The target is a DNA-binding transcriptional regulator of the PadR family, from bacteria.

Target sequence: MENKILRKLFLGFIHIHILYHADKEGIYGSWMLEELKGHGYDISAGTLYPILHQMEKDGLLYKKEIKVEGHIRKYYGATGQGVEVMKEARVKAYELFKEIK

The starting binder is an antibody Fv with a heavy chain (HC) and a light chain (LC), each numbered sequentially from its first residue: VH: QVQLVESGGGVVQPGRSLRLSCAASGFTFRRTFMHWVRQAPGKGLEWVAVISPRGDLISYIESVKGRFTISRDNSKNTLYLQMNSLRVEDTAVYYCALEDFFSPFRVYNWGQGTLVTVSS VL: DVVMTQSPLSLAVTLGQPASISCRSTQSLESSYLSDYVNWFQQRPGQSPRRLIYKASNRDSGVPDRFSGSESGTDFTLKISRVEAEDVGLYYCMQQYFIPSTFGQGTKVEIK

Structure prediction before any mutation:
């Protein structure tokens, strides 16, 4: 039913989507879920939010938290290290696409 | 170099409107949280409003809700404050302030301010 | 709304002597996040504010080392180890974790 190699690949692509949008204008969880659905990814909050947290711990994202009307909102932006990872991934993705098309 | 330049202040009668602008340069405006902070003559600083980078979060102090509107144009690197139904107690120097917490030092810088005087 | 209460509101200090300003938040936080969002600002006469301290204890770029910040629970402290003539002005603490963001009332520092 589910192809494990494709799932790993798509999770990898999702990381690059995150870095791109976080560098552009920043992101928050529900916005990123909707953006990914627009690209055809079927990802849950239970999968996406841990990815955002780990990327922040790995130094790829900055996080801002604010408490508004009893709720915590989390915003993410790309660090300089995160931008360098995105640039390297873009090069590799382009090379792969050229090879397999 | 970070620059924030407010404009649009002046003297107006109660009930009238003003639109403040804050022109920004020297940083990545589209990634910042932008704030308005005011200071009445001889008084302390009062936070007025915030807008997130994408405009998804907008919030105000209670005393200005329904009268003031914060907005931004990321293509022009400009922050706005539309102030309607002005009251004497809105008299203050209005500062724009940037918050760029995406940098390692969470830069926070102020403009020089623009004076709004509401009097009859 | 979270209230930030400064003490004292006015402080007259002899040149070269220390000064201490406290700021207390009404919101205790089990979140470790409040101190990450506490700033101290200086406003010299006739000028816009400038940041001195961010994350409760980190000096901003270009701020002299005579300024320091510390925290204990909901209490935040700004210290000037040796007050100089250019330190005259208003000092504010601010929190930016809870919306609306709030400033303390300000502390006026003068040379006596």
């Amino acid at each position: 039913m589910e192809n494990k190699i494709l799932r790993k690949l798509f999770l990898g692509f999702i990381h690059i989507h995150i870095l791109y949008h976080a560098d552009k204008e920043g992101i928050y969880g529900s916005w990123m879920l909707e953006e990914l659905k627009g690209h055809g990814y079927d990802i849950s909050a239970g999968t996406l939010y841990p990815i955002l947290h780990q990327m922040e711990k790995d130094g790829l994202l900055y996080k801002k938290e604010i408490k508004v009307e009893g709720h915590i909102r989390k915003y993410y932006g790309a660090t300089g290290q995160g931008v360098e990872v995105m640039k390297e991934a873009r090069v590799k993705a382009y090379e792969l696409f050229k090879e397999i098309k | 170099q970070v620059q924030l330049v407010e404009s649009g202040g002046g003297v107006v009668q109660p009930g009238r409107s003003l639109r403040l602008s804050c022109a920004a340069s020297g940083f990545t405006f589209r990634r910042t949280f932008m704030h308005w902070v005011r200071q009445a003559p001889g008084k302390g600083l009062e936070w007025v409003a915030v807008i997130s980078p994408r405009g998804d979060l907008i919030s105000y102090i209670e005393s200005v809700k329904g009268r003031f509107t914060i907005s931004r144009d990321n293509s022009k690197n400009t922050l706005y404050l539309q102030m309607n139904s002005l009251r004497v107690e809105d008299t203050a120097v209005y500062y724009c302030a940037l918050e760029d917490f995406f940098s390692p030092f969470r830069v926070y810088n102020w403009g020089q301010g623009t004076l709004v005087t509401v009097s009859s | 709304d979270v209230v930030m209460t400064q003490s004292p509101l006015s402080l007259a200090v002899t040149l070269g002597q220390p000064a201490s300003i406290s700021c207390r938040s009404t919101q205790s936080l089990e979140s470790s996040y409040l101190s990450d969002y506490v700033n101290w600002f200086q406003q010299r006469p006739g000028q816009s504010p400038r940041r001195l301290i961010y994350k409760a204890s980190n000096r901003d770029s270009g701020v002299p080392d005579r300024f320091s910040g510390s925290e204990s629970g909901t209490d935040f402290t700004l210290k000037i180890s040796r007050v100089e003539a250019e330190d005259v002005g208003l000092y504010y603490c601010m929190q930016q974790y809870f919306i609306p963001s709030t400033f303390g009332q300000g502390t006026k520092v003068e040379i006596k």

Every structure and every ranking here comes from a structure prediction model; no assay has measured any of this binding.

The first design makes two changes in HC, D56H in CDR-H2 and F102I in CDR-H3. It ranks worse than the starting design, which stays the running best. Asp56 pairs with target Arg73 and hydrogen-bonds target Tyr75; His56 gives up both and turns to target Tyr28 and Trp31. Phe102 packs on target Tyr62, Tyr76 and Gly77, while Ile102 keeps only Gly77. A likely reason is the loss of a negative charge facing Arg73 and of an aromatic ring among tyrosines.

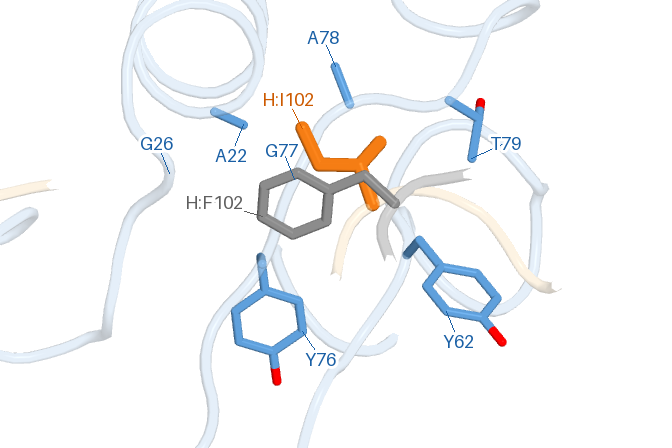
HC F102I, with the old side chain in gray, the new one in orange and target residues including Tyr62, Tyr76 and Gly77 in blue. Only one of the repeated predictions is pictured each time, with dashes for its possible hydrogen bonds; the text counts only contacts that most of the models share.

Next come HC F101Y and R106E in CDR-H3, with LC Y97S in CDR-L3. The calculation strongly disfavors this design, and the running best is unchanged. Before the changes, Phe101 packs on target Lys63, Lys64 and Tyr75, Arg106 makes only slight contact with Lys63, and LC Tyr97 packs on target Glu65 and Lys67. Afterward the model finds no placement it trusts, so there are no new contacts to read. Serine's small side chain may simply leave too little surface at LC 97.

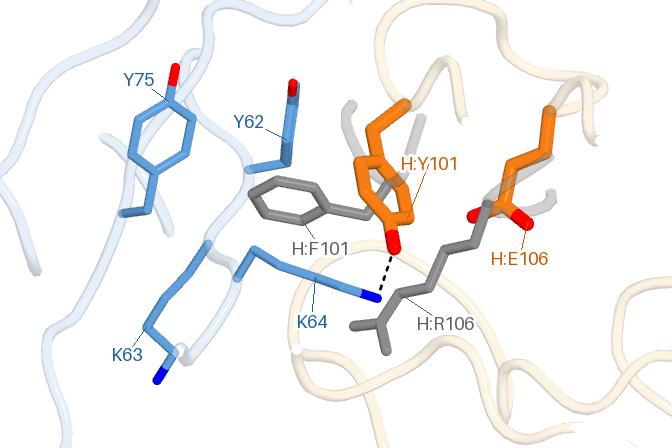
HC F101Y and R106E, drawn with target Tyr62, Lys63, Lys64 and Tyr75.

Another design combines HC F33L in CDR-H1, HC R54S in CDR-H2 and LC I99R in CDR-L3. It scores far below the running best and is set aside. Phe33 packs on target Lys64 and Tyr75, Arg54 forms a salt bridge with target Glu25, and LC Ile99 packs on target Val68. Again no trustworthy pose emerges. One plausible problem is Arg99, which puts a charge where a greasy side chain met valine, but the three changes cannot be separated.

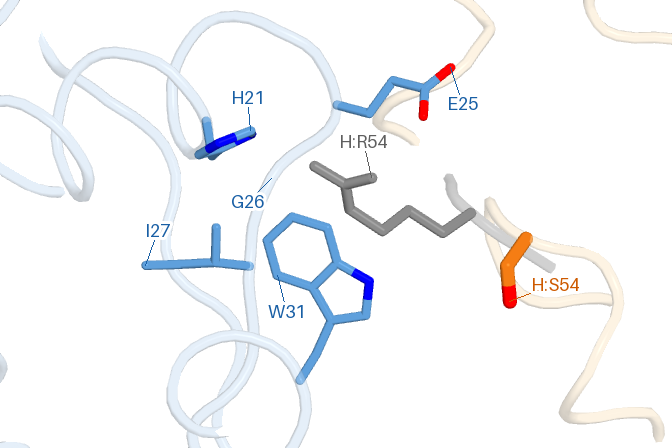
HC R54S, with the variant laid onto the earlier design's pose, near target Glu25, Gly26 and Trp31.

HC alone changes in the following design: F33Q, D56M and S103K. The model ranks it far worse, so the running best stands. Gln33 swaps its packing for a hydrogen bond to target Tyr75. Met56 drops the salt bridge with Arg73 and sits against target Glu25 instead, and Lys103 finds no steady partner. The whole pose shifts, and HC Arg30 lets go of target Asp23 and Lys24. Methionine has no charge to offer Arg73, which probably contributes.

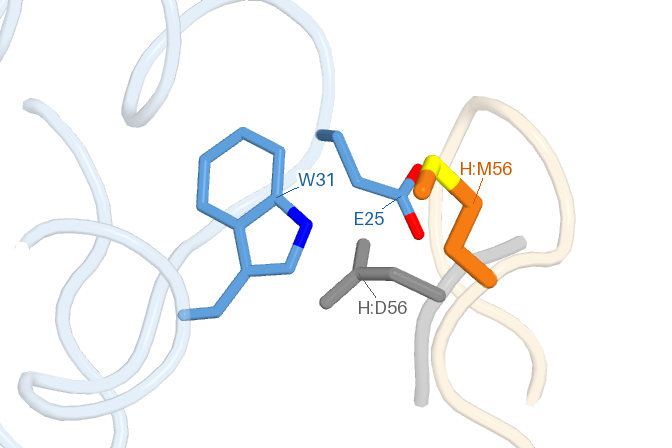
HC D56M, with the old binder laid onto the new pose, beside target Glu25 and Trp31.

HC L57M in CDR-H2 now joins LC Y37R in CDR-L1 and LC I99L. This design is much less likely to bind, by the model, and is not kept. Leu57 packs on target Ile66, Val68 and Tyr75, whereas Met57 only grazes that area. Arg37 nearly loses target Glu65, despite its opposite charge. Leu99 still packs on Val68 and adds Ile66, but its backbone pairing with target Lys67 is gone. HC Asp56, itself unchanged, also loses Arg73 and Tyr75. The poorer fit of Met57 against the greasy patch is one possible cause.

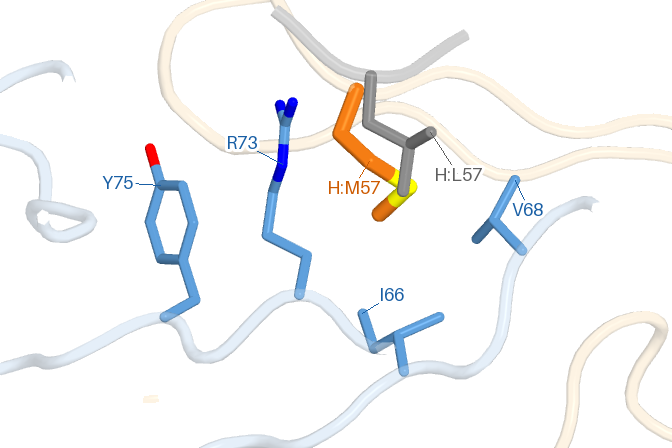
HC L57M, with target Ile66, Val68, Arg73 and Tyr75.

What if Leu57 is cut down further? HC L57A is tried with LC Y97I and F98H. The result ranks far worse, and the running best remains. Ala57 makes only faint contact, and neither Ile97 nor His98 holds the target steadily, although Tyr97 and Phe98 both pack on Lys67 before the change. Alanine is probably too small to cover Ile66 and Val68.

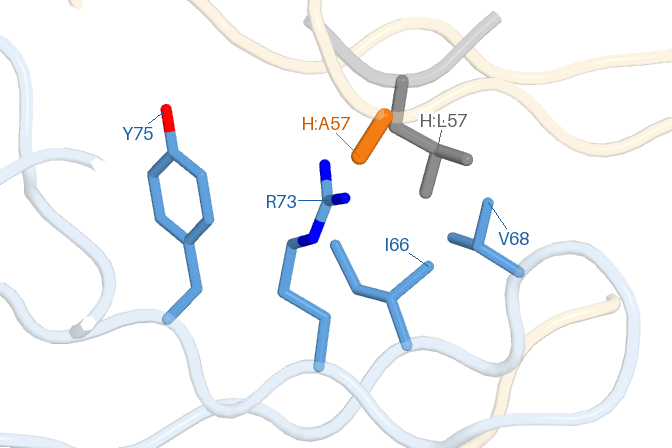
HC L57A, with target Ile66, Val68, Arg73 and Tyr75.

The opposite move is to enlarge the residue: HC L57F, together with LC Y97V. This too lands far below the running best, which carries on. The model commits to no pose, so the lost contacts cannot be traced one by one. Phenylalanine is greasy enough for the patch but bulkier than leucine, and valine lacks the ring and hydroxyl of Tyr97; either could matter.

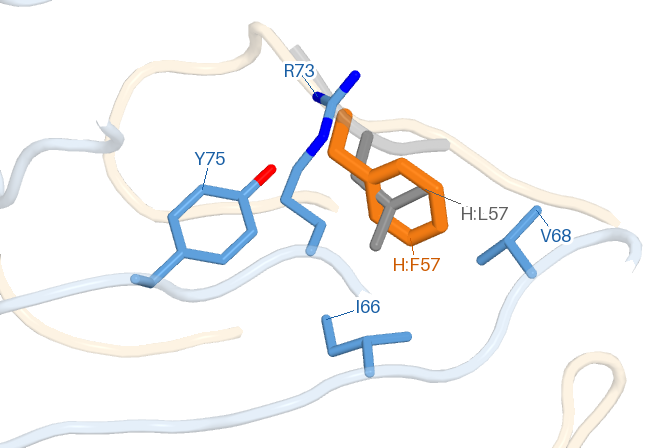
HC L57F, with target Ile66, Val68, Arg73 and Tyr75.

HC D56Y is paired with LC Y33L in CDR-L1. The calculation disfavors the pair by a wide margin, and neither change is carried forward. Tyr56 packs on target Tyr28 and Trp31 and hydrogen-bonds Trp31, but the salt bridge with Arg73 is lost. LC Tyr33 packs on Glu65, whereas Leu33 has no steady contact. New aromatic packing apparently does not make up for the missing charge and the other losses.

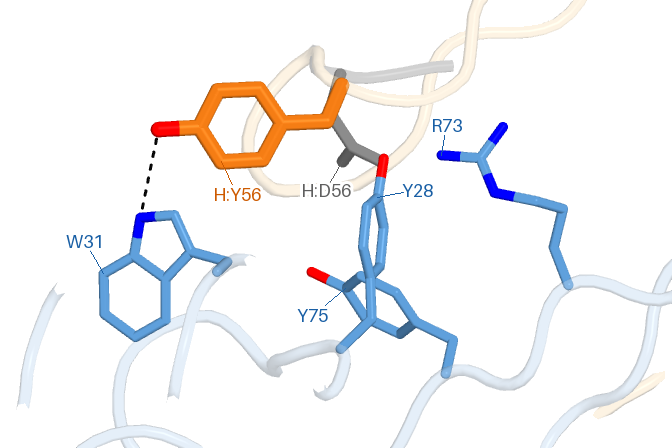
HC D56Y, with target Tyr28, Trp31, Arg73 and Tyr75.

HC S52Y, in CDR-H2, comes with LC Y33K. The model sees practically no difference, and the running best keeps its place. Tyr52 widens Ser52's contact with Tyr75 to include Ile66 and Arg73. Against that, Lys33 touches nothing steadily, and HC Asp56 trades its Arg73 and Tyr75 contacts for a hydrogen bond to Tyr28. Gains and losses seem to offset each other.

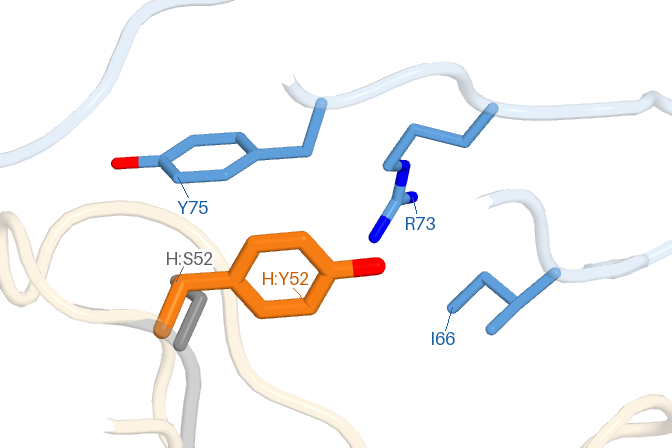
HC S52Y, with target Ile66, Arg73 and Tyr75.

Two LC changes follow, E30L in CDR-L1 and F98L in CDR-L3. This design ranks better and becomes the new running best, so both changes are carried forward. Residue 30 has no steady target contact before or after. Leu98 leaves Lys67 and packs on Glu65. On HC, Arg30 moves from the backbone of Asp23 and Lys24 to a salt bridge with Glu25, and Phe33 gains Ile66. The contacts do not show which change matters, or fully why the pair helps.

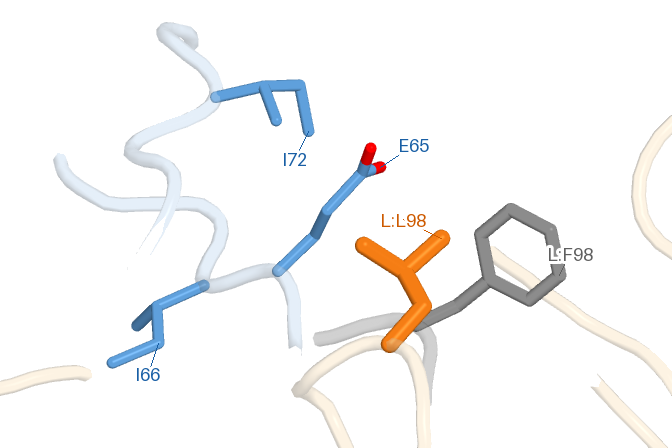
LC F98L, with the old binder laid onto the new pose, near target Glu65, Ile66 and Ile72.

From this new base, HC L57I is combined with LC Y33D and D36K. The design scores far below the running best and is dropped. Leu57 now spans Tyr28, Ile66, Arg73 and Tyr75, but Ile57 keeps none of these and packs on Val68. LC Asp33 forms a salt bridge with target Lys63 but sits near Glu65, which carries the same charge. Lys36, like Asp36, touches nothing. Isoleucine is as greasy as leucine, so its different shape may be what costs contact.

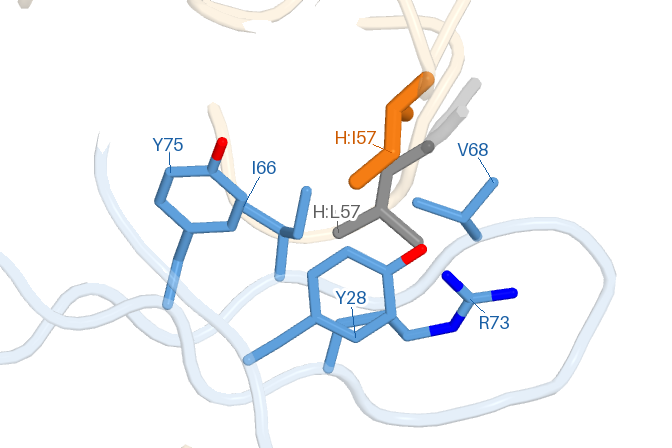
HC L57I, with target Tyr28, Ile66, Val68, Arg73 and Tyr75.

HC F33W is tested along with LC Y33D. The design ranks worse, though not drastically, and the running best holds. Trp33 packs on the same three residues as Phe33: Lys64, Ile66 and Tyr75. LC Asp33 gains Lys63 as a salt-bridge partner but gives up Tyr33's hydrogen bond to target Glu56, and HC Arg30 loses its salt bridge with Glu25. Tryptophan's extra bulk may strain the site, but the contacts at position 33 do not prove it.

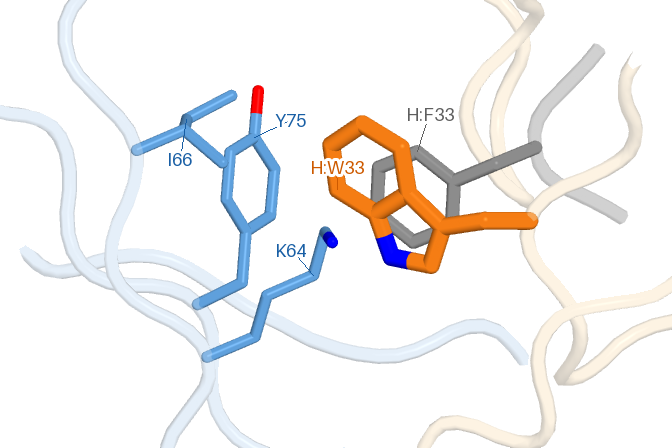
HC F33W, with target Lys64, Ile66 and Tyr75.

The next pair is HC R106Y and LC Y37T. By the model it is far less likely to bind, and it goes no further. Arg106 barely meets Tyr62 to begin with, and Tyr106 has no steady contact. LC Tyr37 hydrogen-bonds the backbone of Lys63; Thr37 does not, perhaps because its side chain is too short. HC Arg30 also loses its salt bridge with Glu25.

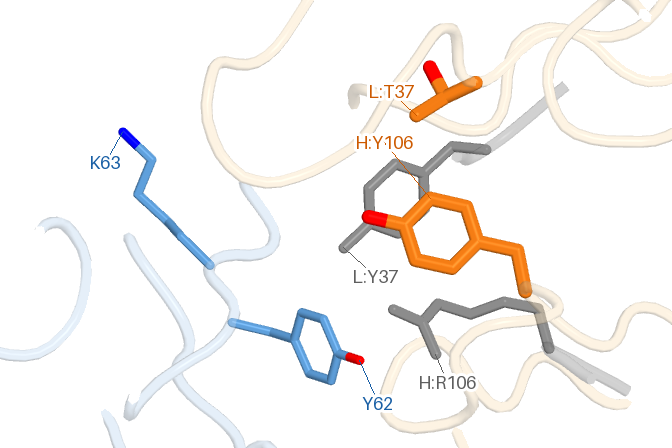
LC Y37T and HC R106Y, with target Tyr62 and Lys63.

Three HC changes arrive together: R54A, F101N and F102Y. The calculation favors this design, and it replaces the running best with all three changes retained. Ala54 loses the salt bridge with Glu25 but still packs on it. Asn101 keeps only Tyr62 of Phe101's several partners. Tyr102 moves to target Thr79, Gly80 and Val83, adding a backbone-to-backbone hydrogen bond with Gly80, while Arg30 and Arg31 both form salt bridges with Asp23. The new packing and charge pairing plausibly outweigh the losses, but no single change can claim the gain.

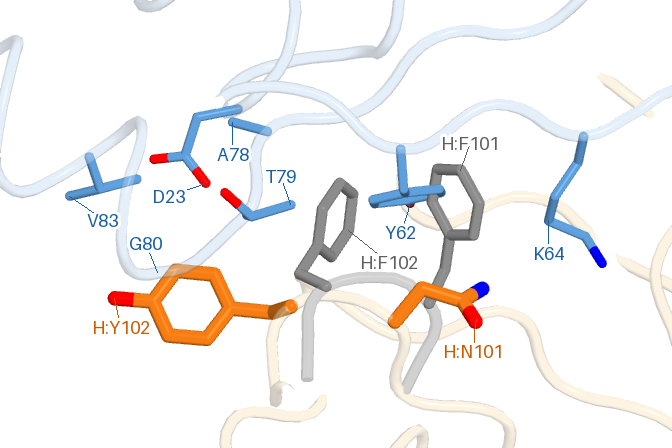
HC F102Y and F101N, with the old binder laid onto the new pose, near target Tyr62, Thr79, Gly80 and Val83.

HC D56N and LC Y33D are now placed on that design. The score is about level, so the running best stays put. Asp56 hydrogen-bonds and packs on Tyr28; Asn56 instead hydrogen-bonds the backbone of Glu25 and Gly26. LC Asp33 loses Glu56 and Lys63, though LC Ser32 picks up a hydrogen bond to Glu56. Asparagine remains polar, which may be why the exchange is tolerated, even with Arg30's salt bridge to Asp23 gone.

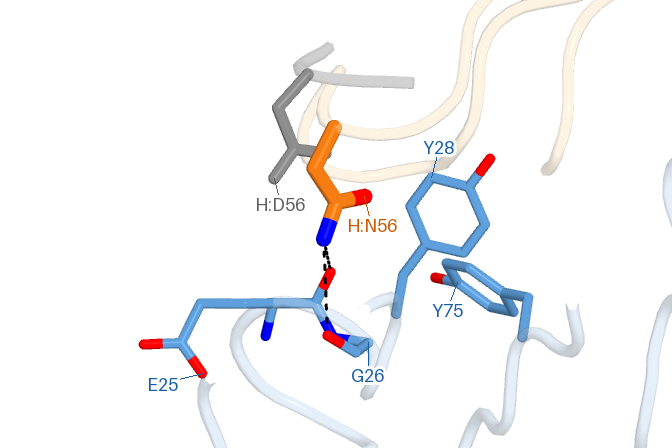
HC D56N, with target Glu25, Gly26, Tyr28 and Tyr75.

HC R31H, D56A and N101Q form the next set. It ranks below the running best and is rejected. His31 has no steady contact where Arg31 pairs with Asp23, Ala56 barely reaches Tyr28, and Gln101 still packs on Tyr62. Arg30 loses Asp23 too, but the same loss accompanies the level score of the previous design, so it is not enough to explain the drop. Losing Arg31's charge pairing and Asp56's polar group is the likelier cost.

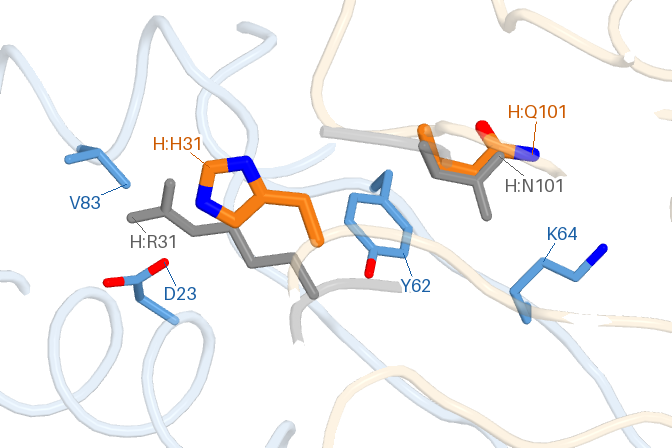
HC N101Q and R31H, with target Asp23, Tyr62, Lys64 and Val83.

HC D56S is then joined by N101F, which restores the starting residue at 101. The design ranks far worse and is not adopted. Ser56 hydrogen-bonds the backbone of Glu25 but gives up Tyr28. Phe101 packs on both Tyr62 and Lys64, more than Asn101 does, so local contact at 101 does not account for the fall. Elsewhere, Arg30 loses its salt bridge with Asp23, Leu57 its packing on Tyr28, and LC Tyr33 its hydrogen bond to Glu56.

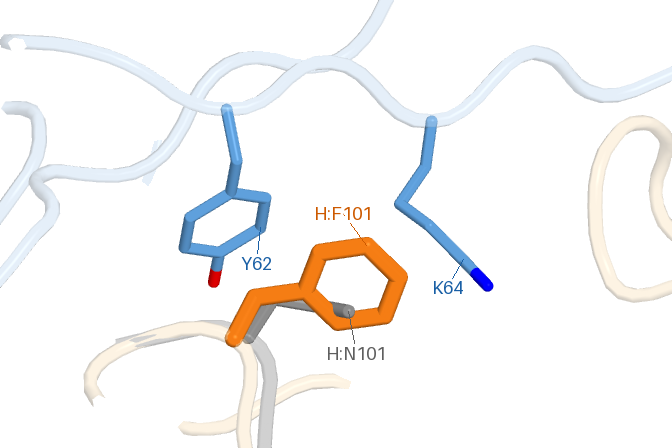
HC N101F, with target Tyr62 and Lys64.

Finally, HC N101S and R106W are made with LC Y97F. This design scores below the running best, which is left as it was. Ser101 still packs on Tyr62 and adds a hydrogen bond to Lys64, and Trp106 barely touches the target. Phe97 is the clearer loss: Tyr97 packs on Lys63, Lys64 and Glu65 and hydrogen-bonds Glu65, while Phe97 only brushes Glu65. Phenylalanine lacks the hydroxyl, which may explain part of this.

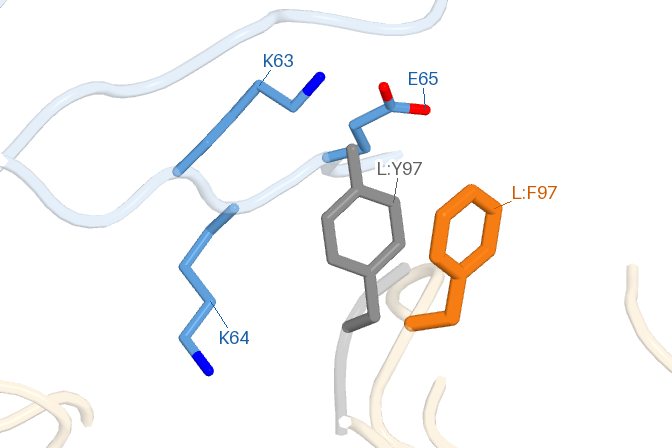
LC Y97F, with target Lys63, Lys64 and Glu65.

The overall best is therefore the design carrying LC E30L and F98L with HC R54A, F101N and F102Y, and the model ranks it far above the start: VH: QVQLVESGGGVVQPGRSLRLSCAASGFTFRRTFMHWVRQAPGKGLEWVAVISPAGDLISYIESVKGRFTISRDNSKNTLYLQMNSLRVEDTAVYYCALEDNYSPFRVYNWGQGTLVTVSS VL: DVVMTQSPLSLAVTLGQPASISCRSTQSLLSSYLSDYVNWFQQRPGQSPRRLIYKASNRDSGVPDRFSGSESGTDFTLKISRVEAEDVGLYYCMQQYLIPSTFGQGTKVEIK

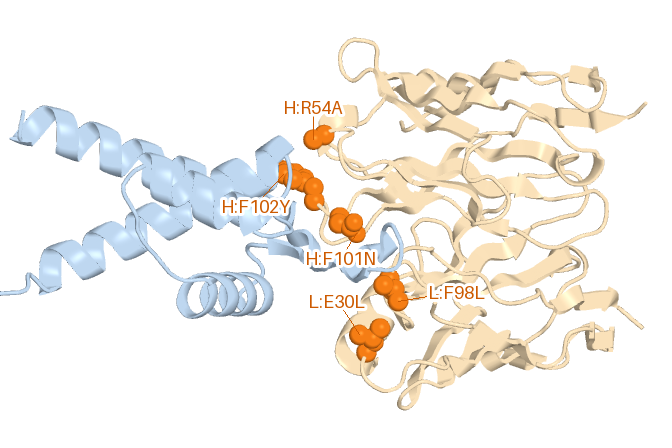
The whole final complex, with the target in pale blue, the binder in pale orange and the side chains that differ from the start as orange spheres.

What does this target want from a binder? The predictions favor greasy side chains of the right shape over its strands. HC Leu57 serves best there: Met, Ala, Phe and Ile all come with large drops, though always alongside other changes. HC Phe33 also looks worth keeping, since Leu, Gln and even Trp rank lower in combination. LC Ile99 suits the strand as well, and the designs with Arg or Leu there fall far behind.

Charge should be matched. Positive HC Arg30 and Arg31 suit acidic Asp23, and HC Glu99, never varied here, pairs with Lys64. At HC 56, Asp remains the safest choice and Asn looks tolerable, while designs with His, Met, Tyr, Ala or Ser rank lower.

LC Tyr97 appears to need both its ring and its hydroxyl, as Ser, Ile, Val and Phe all accompany losses. LC Tyr37 is best left alone too. At HC 102, an aromatic residue is favored, with Tyr part of the best design. HC 101 depends on its surroundings: Asn belongs to the best design, but more contact from Phe does not rescue a weaker one. LC 33 is more forgiving, since Lys and Asp each appear in a design that scores level.

The things to avoid are uncharged replacements for Arg31, misshapen side chains at HC 57, and trust in contact at one position when the rest of the interface is coming loose.